# Designing a nanobody against ribosomal protein bS6

The target is small ribosomal subunit protein bS6 from Chloroflexota.

Target sequence: MLIQPAPRIRPYELMVVLDPDLSPEQLDQTIERIKGVITSNGGQIQEVIPWGRRRFCYPIRKKMEGHYVLMRAEMPAPATASLERTLRITEEVLRHLLVRLDED

Starting nanobody, numbered sequentially: EVQLVESGGGLVQPGGSLRLSCAASGFDFLLYRMSWVRQAPGKGLEWIGRIYLGGRAIYNPSLKSLVTISRDNSKNTLYLQMNSLRAEDTATYYCARIDPVTKGMDYWGQGTTVTVSS

Predicted starting complex, target first:
Amino acid sequence: MLIQPAPRIRPYELMVVLDPDLSPEQLDQTIERIKGVITSNGGQIQEVIPWGRRRFCYPIRKKMEGHYVLMRAEMPAPATASLERTLRITEEVLRHLLVRLDED
Amino acid sequence: EVQLVESGGGLVQPGGSLRLSCAASGFDFLLYRMSWVRQAPGKGLEWIGRIYLGGRAIYNPSLKSLVTISRDNSKNTLYLQMNSLRAEDTATYYCARIDPVTKGMDYWGQGTTVTVSS
Repeated sequence: MLIQPAPRIRPYELMVVLDPDLSPEQLDQTIERIKGVITSNGGQIQEVIPWGRRRFCYPIRKKMEGHYVLMRAEMPAPATASLERTLRITEEVLRHLLVRLDED
Repeated sequence: EVQLVESGGGLVQPGGSLRLSCAASGFDFLLYRMSWVRQAPGKGLEWIGRIYLGGRAIYNPSLKSLVTISRDNSKNTLYLQMNSLRAEDTATYYCARIDPVTKGMDYWGQGTTVTVSS
């Protein structure tokens, strides 16, 4: 039996833009769910930086603003596909961008 | 429409310092990595560096000691601080937006010209 080596852990930044109509409790719950997706896929949260509400240049799903939250995390590369899929189907997430920090 | 407008160029003496600005509009600045590139007269493009969403920057190793890239996300503005300028730093300086899918620079400013001369 051949065993593949474990995927290398890489540093990422994730920006999420969350629905402006979330209550403070719903906002916290959504952030914790996103953190849980990262940790359940072998990642580790390094930092969560809420940047507050900001207005959009153009409407996104008929919303004119959103809650911006920057997360720094380390995770194995396969976990990024799982995270991306989850974010795309999470209603509370209006937009996201995942960027690998050590990419050239 | 996406717009990037560089400013702050001009004539500076050797050894001097200069800060360039790039005002961004027409897109969500917080969701894009940004880059600075320069072109000396008669030369090709030279990449200076790029900056991530949270402000970490990666630099061309040959320029790392001379430049600092920063961003002010509240003002949608990208900055390039240059120190100890030399004649070979005379160039047109461009800011560019990095497309998150292709990783290429998809929109560029018109540039601001820096001339280092006594």

All structures and binding outcomes here are computed predictions, not laboratory measurements.

## 1. Y32P

Problem: The nanobody's Y32, in CDR1, makes no steady target contact. Is Y32P a predicted improvement or regression?

Solution: A large regression, with no reliable bound structure. Proline restricts the backbone and may distort the loop. The starting sequence remains the working design until a mutant beats it.

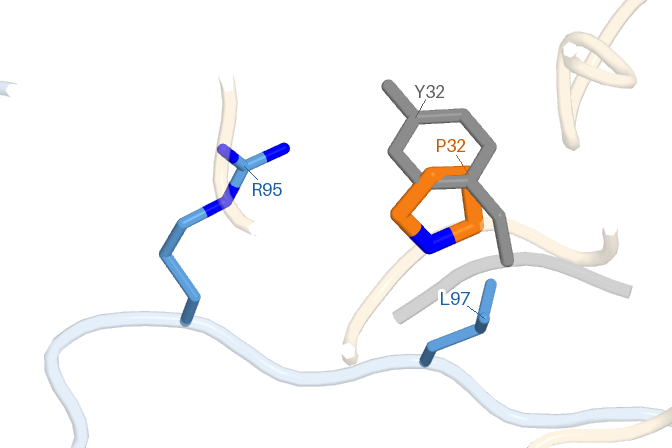
Y32P near target R95 and L97, with the old side chain gray, the new one orange and target residues blue. The close-ups each come from a single predicted structure, whose polar contacts are dashed; a bond that most other predictions lack is treated as absent in the text.

## 2. D28Y/L31M

Problem: In CDR1, D28 hydrogen-bonds to target Y68, and L31 touches target M15 and R95. How should D28Y/L31M rank in predicted binding?

Solution: Far below the working design, and its placement becomes uncertain. Losing the aspartate's hydrogen bond may matter, but this pair alone cannot assign blame.

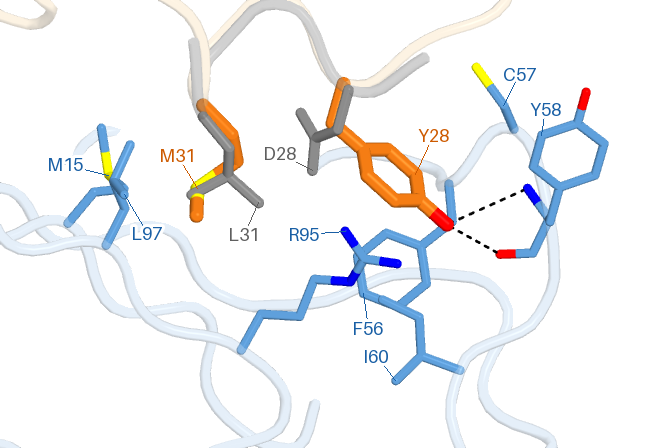
D28Y/L31M with target M15, F56, C57 and R95.

## 3. F27M

Problem: F27 in CDR1 grazes target C57. Does predicted binding survive F27M intact?

Solution: Yes, intact. Methionine also just brushes C57, suggesting the ring adds little. The working design keeps F27.

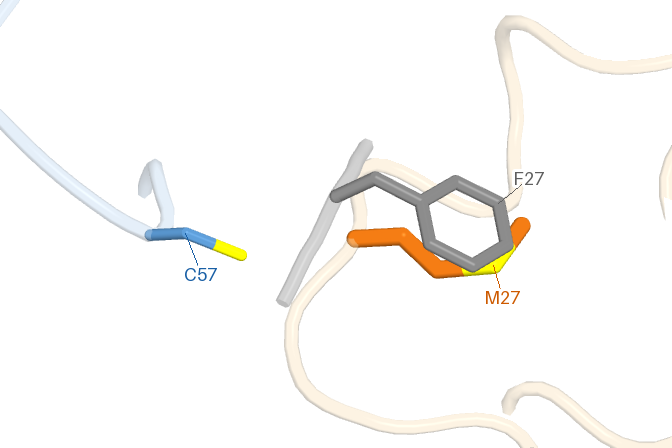
F27M beside target C57.

## 4. R50K

Problem: R50 in CDR2 forms a salt bridge with target D104. Is R50K a predicted improvement or regression?

Solution: Neither; it performs on par. Lysine keeps the bridge, so either positive side chain seems adequate. R50 stays.

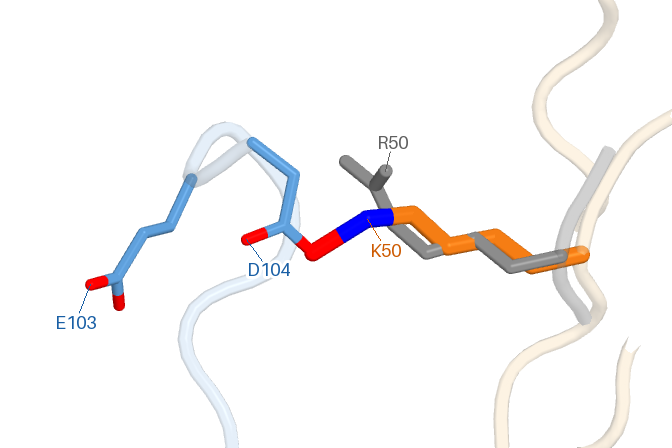
R50K with target E103 and D104.

## 5. L30F

Problem: L30 in CDR1 nestles against target W51, R54 and Y68. Where should L30F rank in modelled binding?

Solution: Far below the working design. No dependable complex emerges, perhaps because the rigid ring is too bulky for this patch.

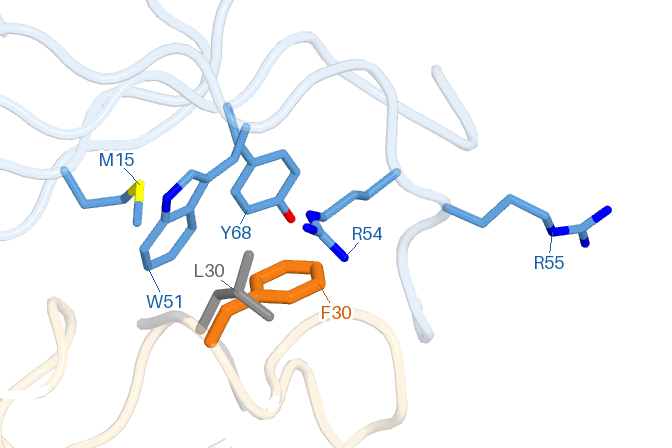
L30F among target M15, W51, R54 and Y68.

## 6. R33D

Problem: R33 in CDR1 rests on target V99. Does predicted binding survive R33D?

Solution: No, it weakens sharply, leaving no clear binding arrangement. Aspartate lacks arginine's reach, and its charge may suit the target's acidic tail poorly.

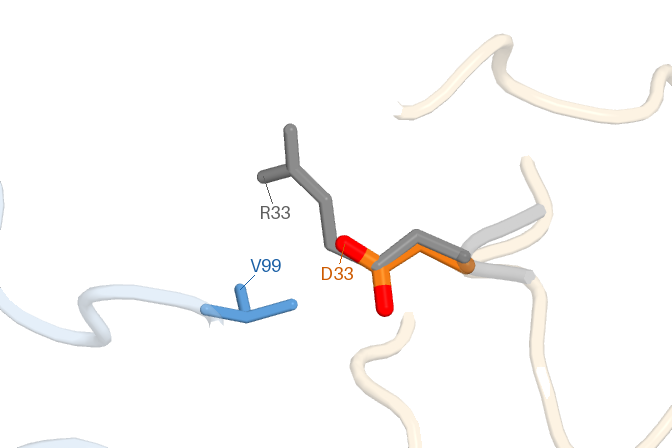
R33D beside target V99.

## 7. L31M

Problem: L31 lies against target M15 and R95. Is L31M alone a predicted improvement or regression?

Solution: An improvement, and it joins the working design. Methionine keeps both contacts and adds target Y68 and H96, probably because its longer, flexible chain follows the sheet's surface. This points to D28Y as the trouble in mutant 2.

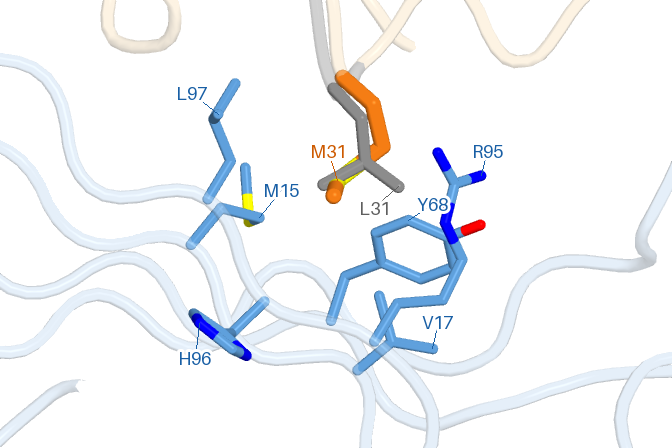
L31M with target M15, Y68, R95 and H96.

## 8. L30I/K103G

Problem: L30 now touches target M15, W51, R54 and Y68, while K103 in CDR3 pairs with target E103. How should L30I/K103G rank in predicted binding?

Solution: Below the working design. Isoleucine keeps the same partners, but glycine loses the salt bridge. Binder M31 also leaves target H96, and binder Y52 loses its hydrogen bond to target L101. Either mutation could be responsible.

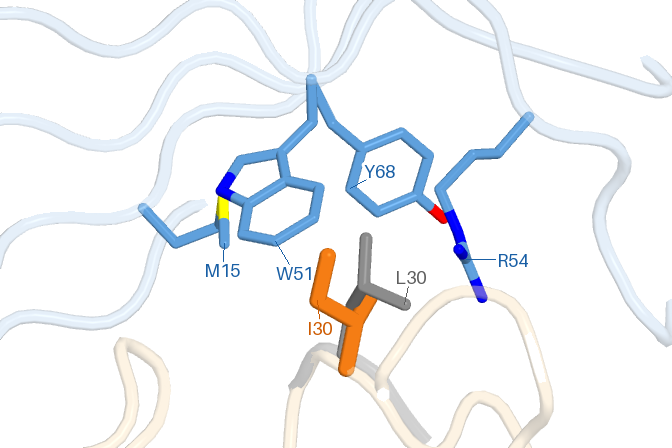
L30I among target M15, W51, R54 and Y68.

## 9. Y52S/G55D

Problem: In CDR2, Y52 lies on target V99 and L101 and bonds to the latter's backbone, while G55 skims target R72. Does predicted binding survive Y52S/G55D?

Solution: Yes, and it improves greatly, so both mutations are kept. S52 hydrogen-bonds to target E13, and D55 forms a salt bridge with R72 despite sitting near the like-charged E13. Binder L53 gains target M15 and V99, and binder R56 pairs with target E47, though binder G54 loses its bond to R72. Removing the bulky ring may let the loop settle against the sheet, but neither mutation is tested alone.

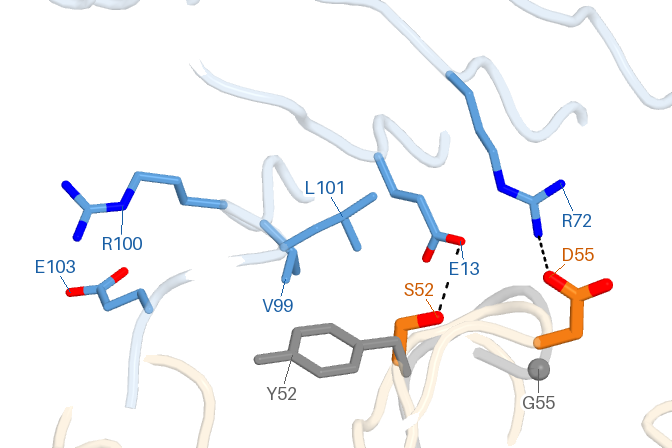
Y52S/G55D with target E13, R72, V99 and L101.

## 10. M31K

Problem: M31 contacts target M15, Y68, R95 and H96. Is M31K a predicted improvement or regression?

Solution: A large regression, and the nanobody can no longer be placed reliably. Lysine is similarly long and flexible, so the likely fault is its positive charge on a partly nonpolar patch beside R95.

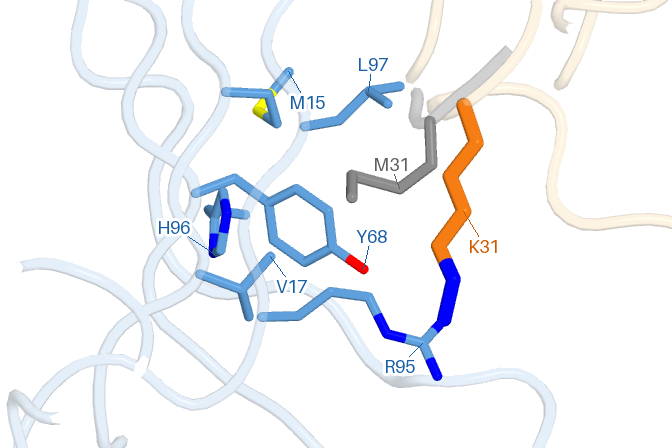
M31K with target M15, Y68, R95 and H96.

## 11. D28G/R33A

Problem: D28 bonds to target Y68 and now pairs with target R95, while R33 touches target V99. Where should D28G/R33A rank in modelled binding?

Solution: Far below the working design. G28 only grazes target C57, A33 has no steady partner, and binder L53 loses target M15. Both truncations remove contacts, and their shares of the loss are unresolved.

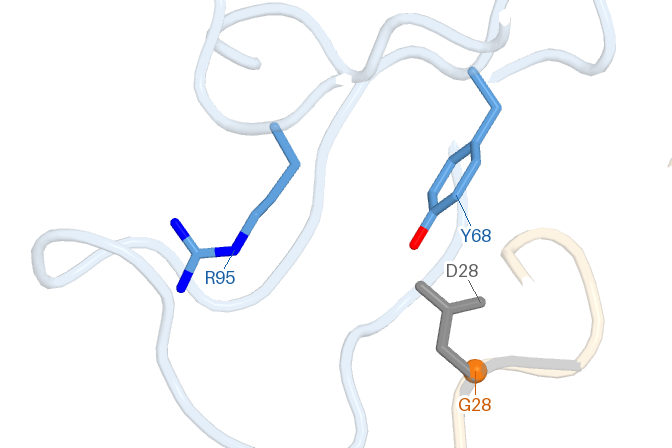
D28G near target Y68 and R95.

## 12. L30I/M31W

Problem: L30 and M31 share target M15 and Y68, with L30 also on target W51 and R54, and M31 on target R95 and H96. Does predicted binding survive L30I/M31W intact?

Solution: No, it weakens. All those contacts persist, and tryptophan adds target V17 and L97, so the contacts do not explain the decline.

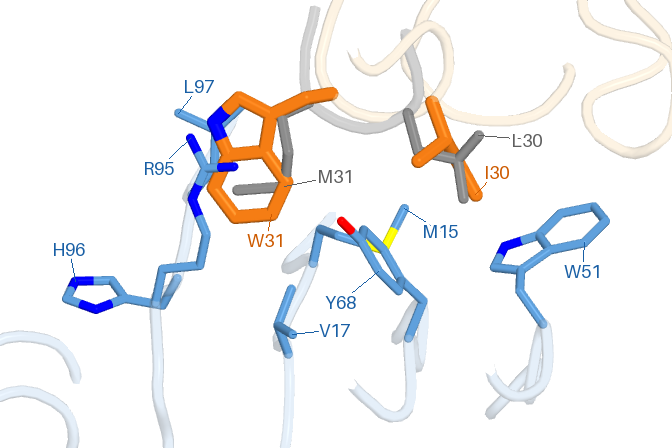
L30I/M31W with target M15, V17, W51, Y68 and L97.

## 13. D28E/M31Y

Problem: D28 and M31 both engage target Y68 and R95, and M31 also meets target M15 and H96. Is D28E/M31Y a predicted improvement or regression?

Solution: A regression. E28 shifts to target F56 and C57. Y31 hydrogen-bonds to R95 and the H96 backbone, but neither new residue holds Y68. Binder L53 loses target M15, and binder R56 loses target E47. Glutamate may be too long for aspartate's niche, though tyrosine could also contribute.

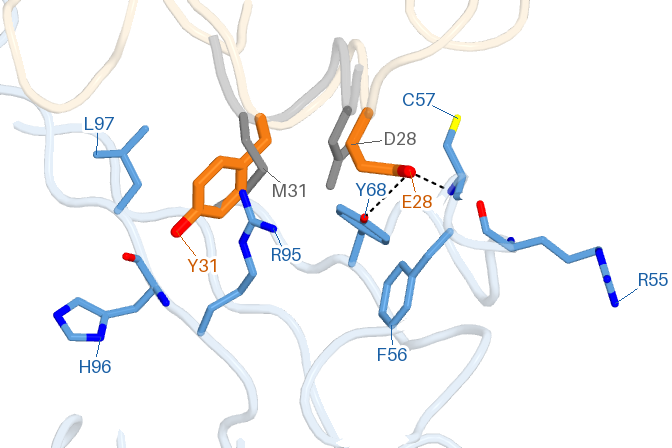
D28E/M31Y with target F56, C57, Y68, R95 and H96.

## 14. L53T/R56H

Problem: In CDR2, L53 covers target M15, L97 and V99, while R56 pairs with target E47 and touches target R72 and L101. How should L53T/R56H rank in predicted binding?

Solution: Far below the working design. T53 adds a hydrogen bond to target E13 but gives up the nonpolar contacts, and H56 retains only L101. The new bond apparently cannot repay the lost packing and salt bridge.

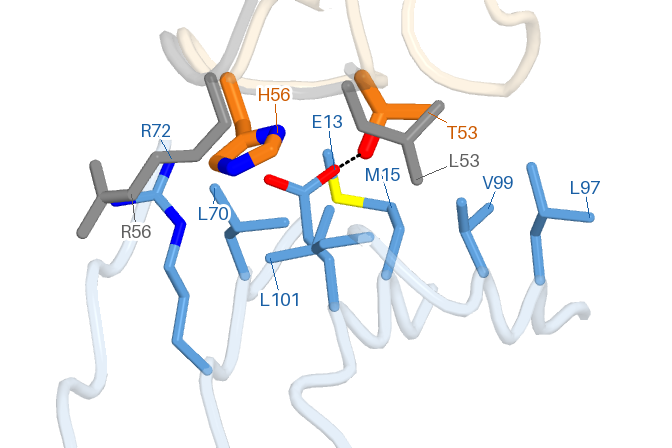
L53T/R56H with target E13, M15, R72, L97, V99 and L101.

## 15. I58Y

Problem: I58 in CDR2 scarcely reaches target L101 and D102. Does predicted binding survive I58Y?

Solution: Yes, intact. Tyrosine leans on L101, but this contact at the rim seems to add little. I58 stays.

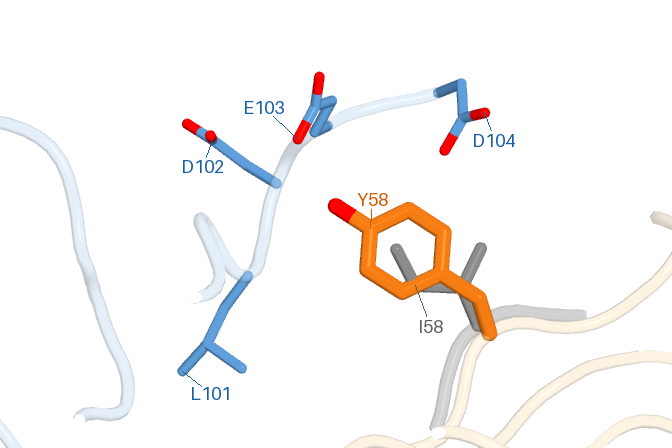
I58Y near target L101 and D102.

## 16. L53I

Problem: Besides covering target M15, L97 and V99, L53 bonds through its backbone to target E13. Is L53I a predicted improvement or regression?

Solution: A regression. Isoleucine touches target E13, M15, L70 and L97, but loses V99 and the backbone bond, while binder P100 leaves L97. Like threonine, it branches next to the backbone, which may fit poorly here.

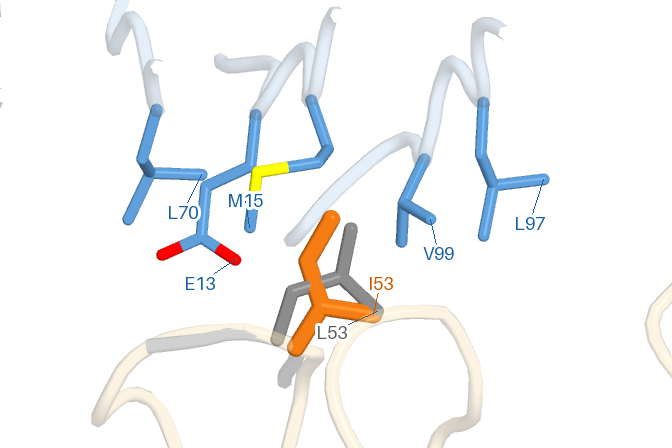
L53I among target E13, M15, L70, L97 and V99.

## 17. F27W/L30F

Problem: F27 brushes target C57, and L30 sits against target M15, W51, R54 and Y68. Where should F27W/L30F rank in modelled binding?

Solution: Far below the working design. W27 still only skims C57, while binder F30 and L53 both lack contact with M15. L30F is the likelier cause, given its effect alone in mutant 5.

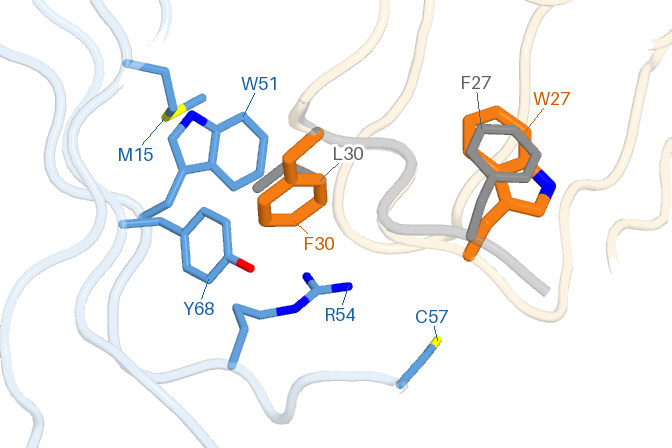
F27W/L30F with target M15, W51, R54, C57 and Y68.

## 18. M31W

Problem: M31 meets target M15, Y68, R95 and H96. Does predicted binding survive M31W alone?

Solution: Yes, intact but no better, so M31 stays. Tryptophan trades Y68 for target V17 and L97. Any gain may be offset as binder R33 leaves target V99 and binder D55 loses its bridge to target R72. This tolerance implicates L30I in mutant 12, and possibly in mutant 8.

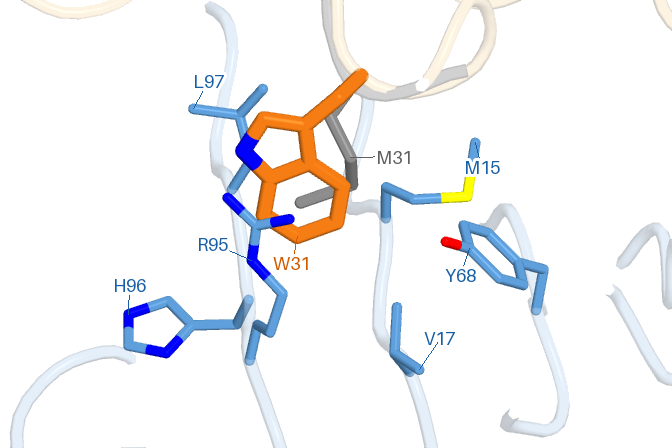
M31W with target M15, V17, Y68, R95, H96 and L97.

## What this target wants from a binder

The best design is L31M/Y52S/G55D, with a confidently modelled interface and far better predicted binding than the start.

Final sequence: EVQLVESGGGLVQPGGSLRLSCAASGFDFLMYRMSWVRQAPGKGLEWIGRISLGDRAIYNPSLKSLVTISRDNSKNTLYLQMNSLRAEDTATYYCARIDPVTKGMDYWGQGTTVTVSS

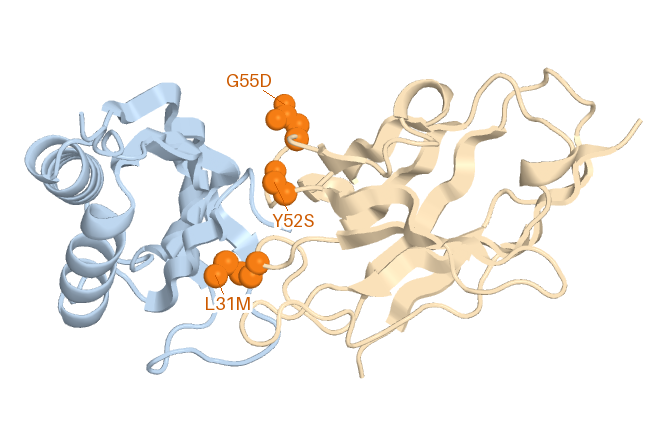
The final complex, with the target pale blue, the binder pale orange and the L31M/Y52S/G55D side chains as orange spheres.

The predictions favor well-fitted nonpolar side chains on the target's sheet: leucine at binder position 30 against target W51 and Y68, methionine at 31 against target M15 and H96, and leucine at 53 over target M15, L97 and V99. Tryptophan is tolerated at 31.

Around this core, they favor matched polar partners: binder D28 with target Y68 and R95, the binder's S52 and D55 together with target E13 and R72, and binder R56 with target E47. Arginine is worth keeping at 33, and either arginine or lysine serves at 50. Positions 27 and 58 appear more forgiving.

They disfavor proline at 32, lysine at 31, aspartate at 33, phenylalanine at 30 and isoleucine at 53, and probably also isoleucine at 30 and replacements for D28. On this surface, shape and charge seem to count for more than added bulk.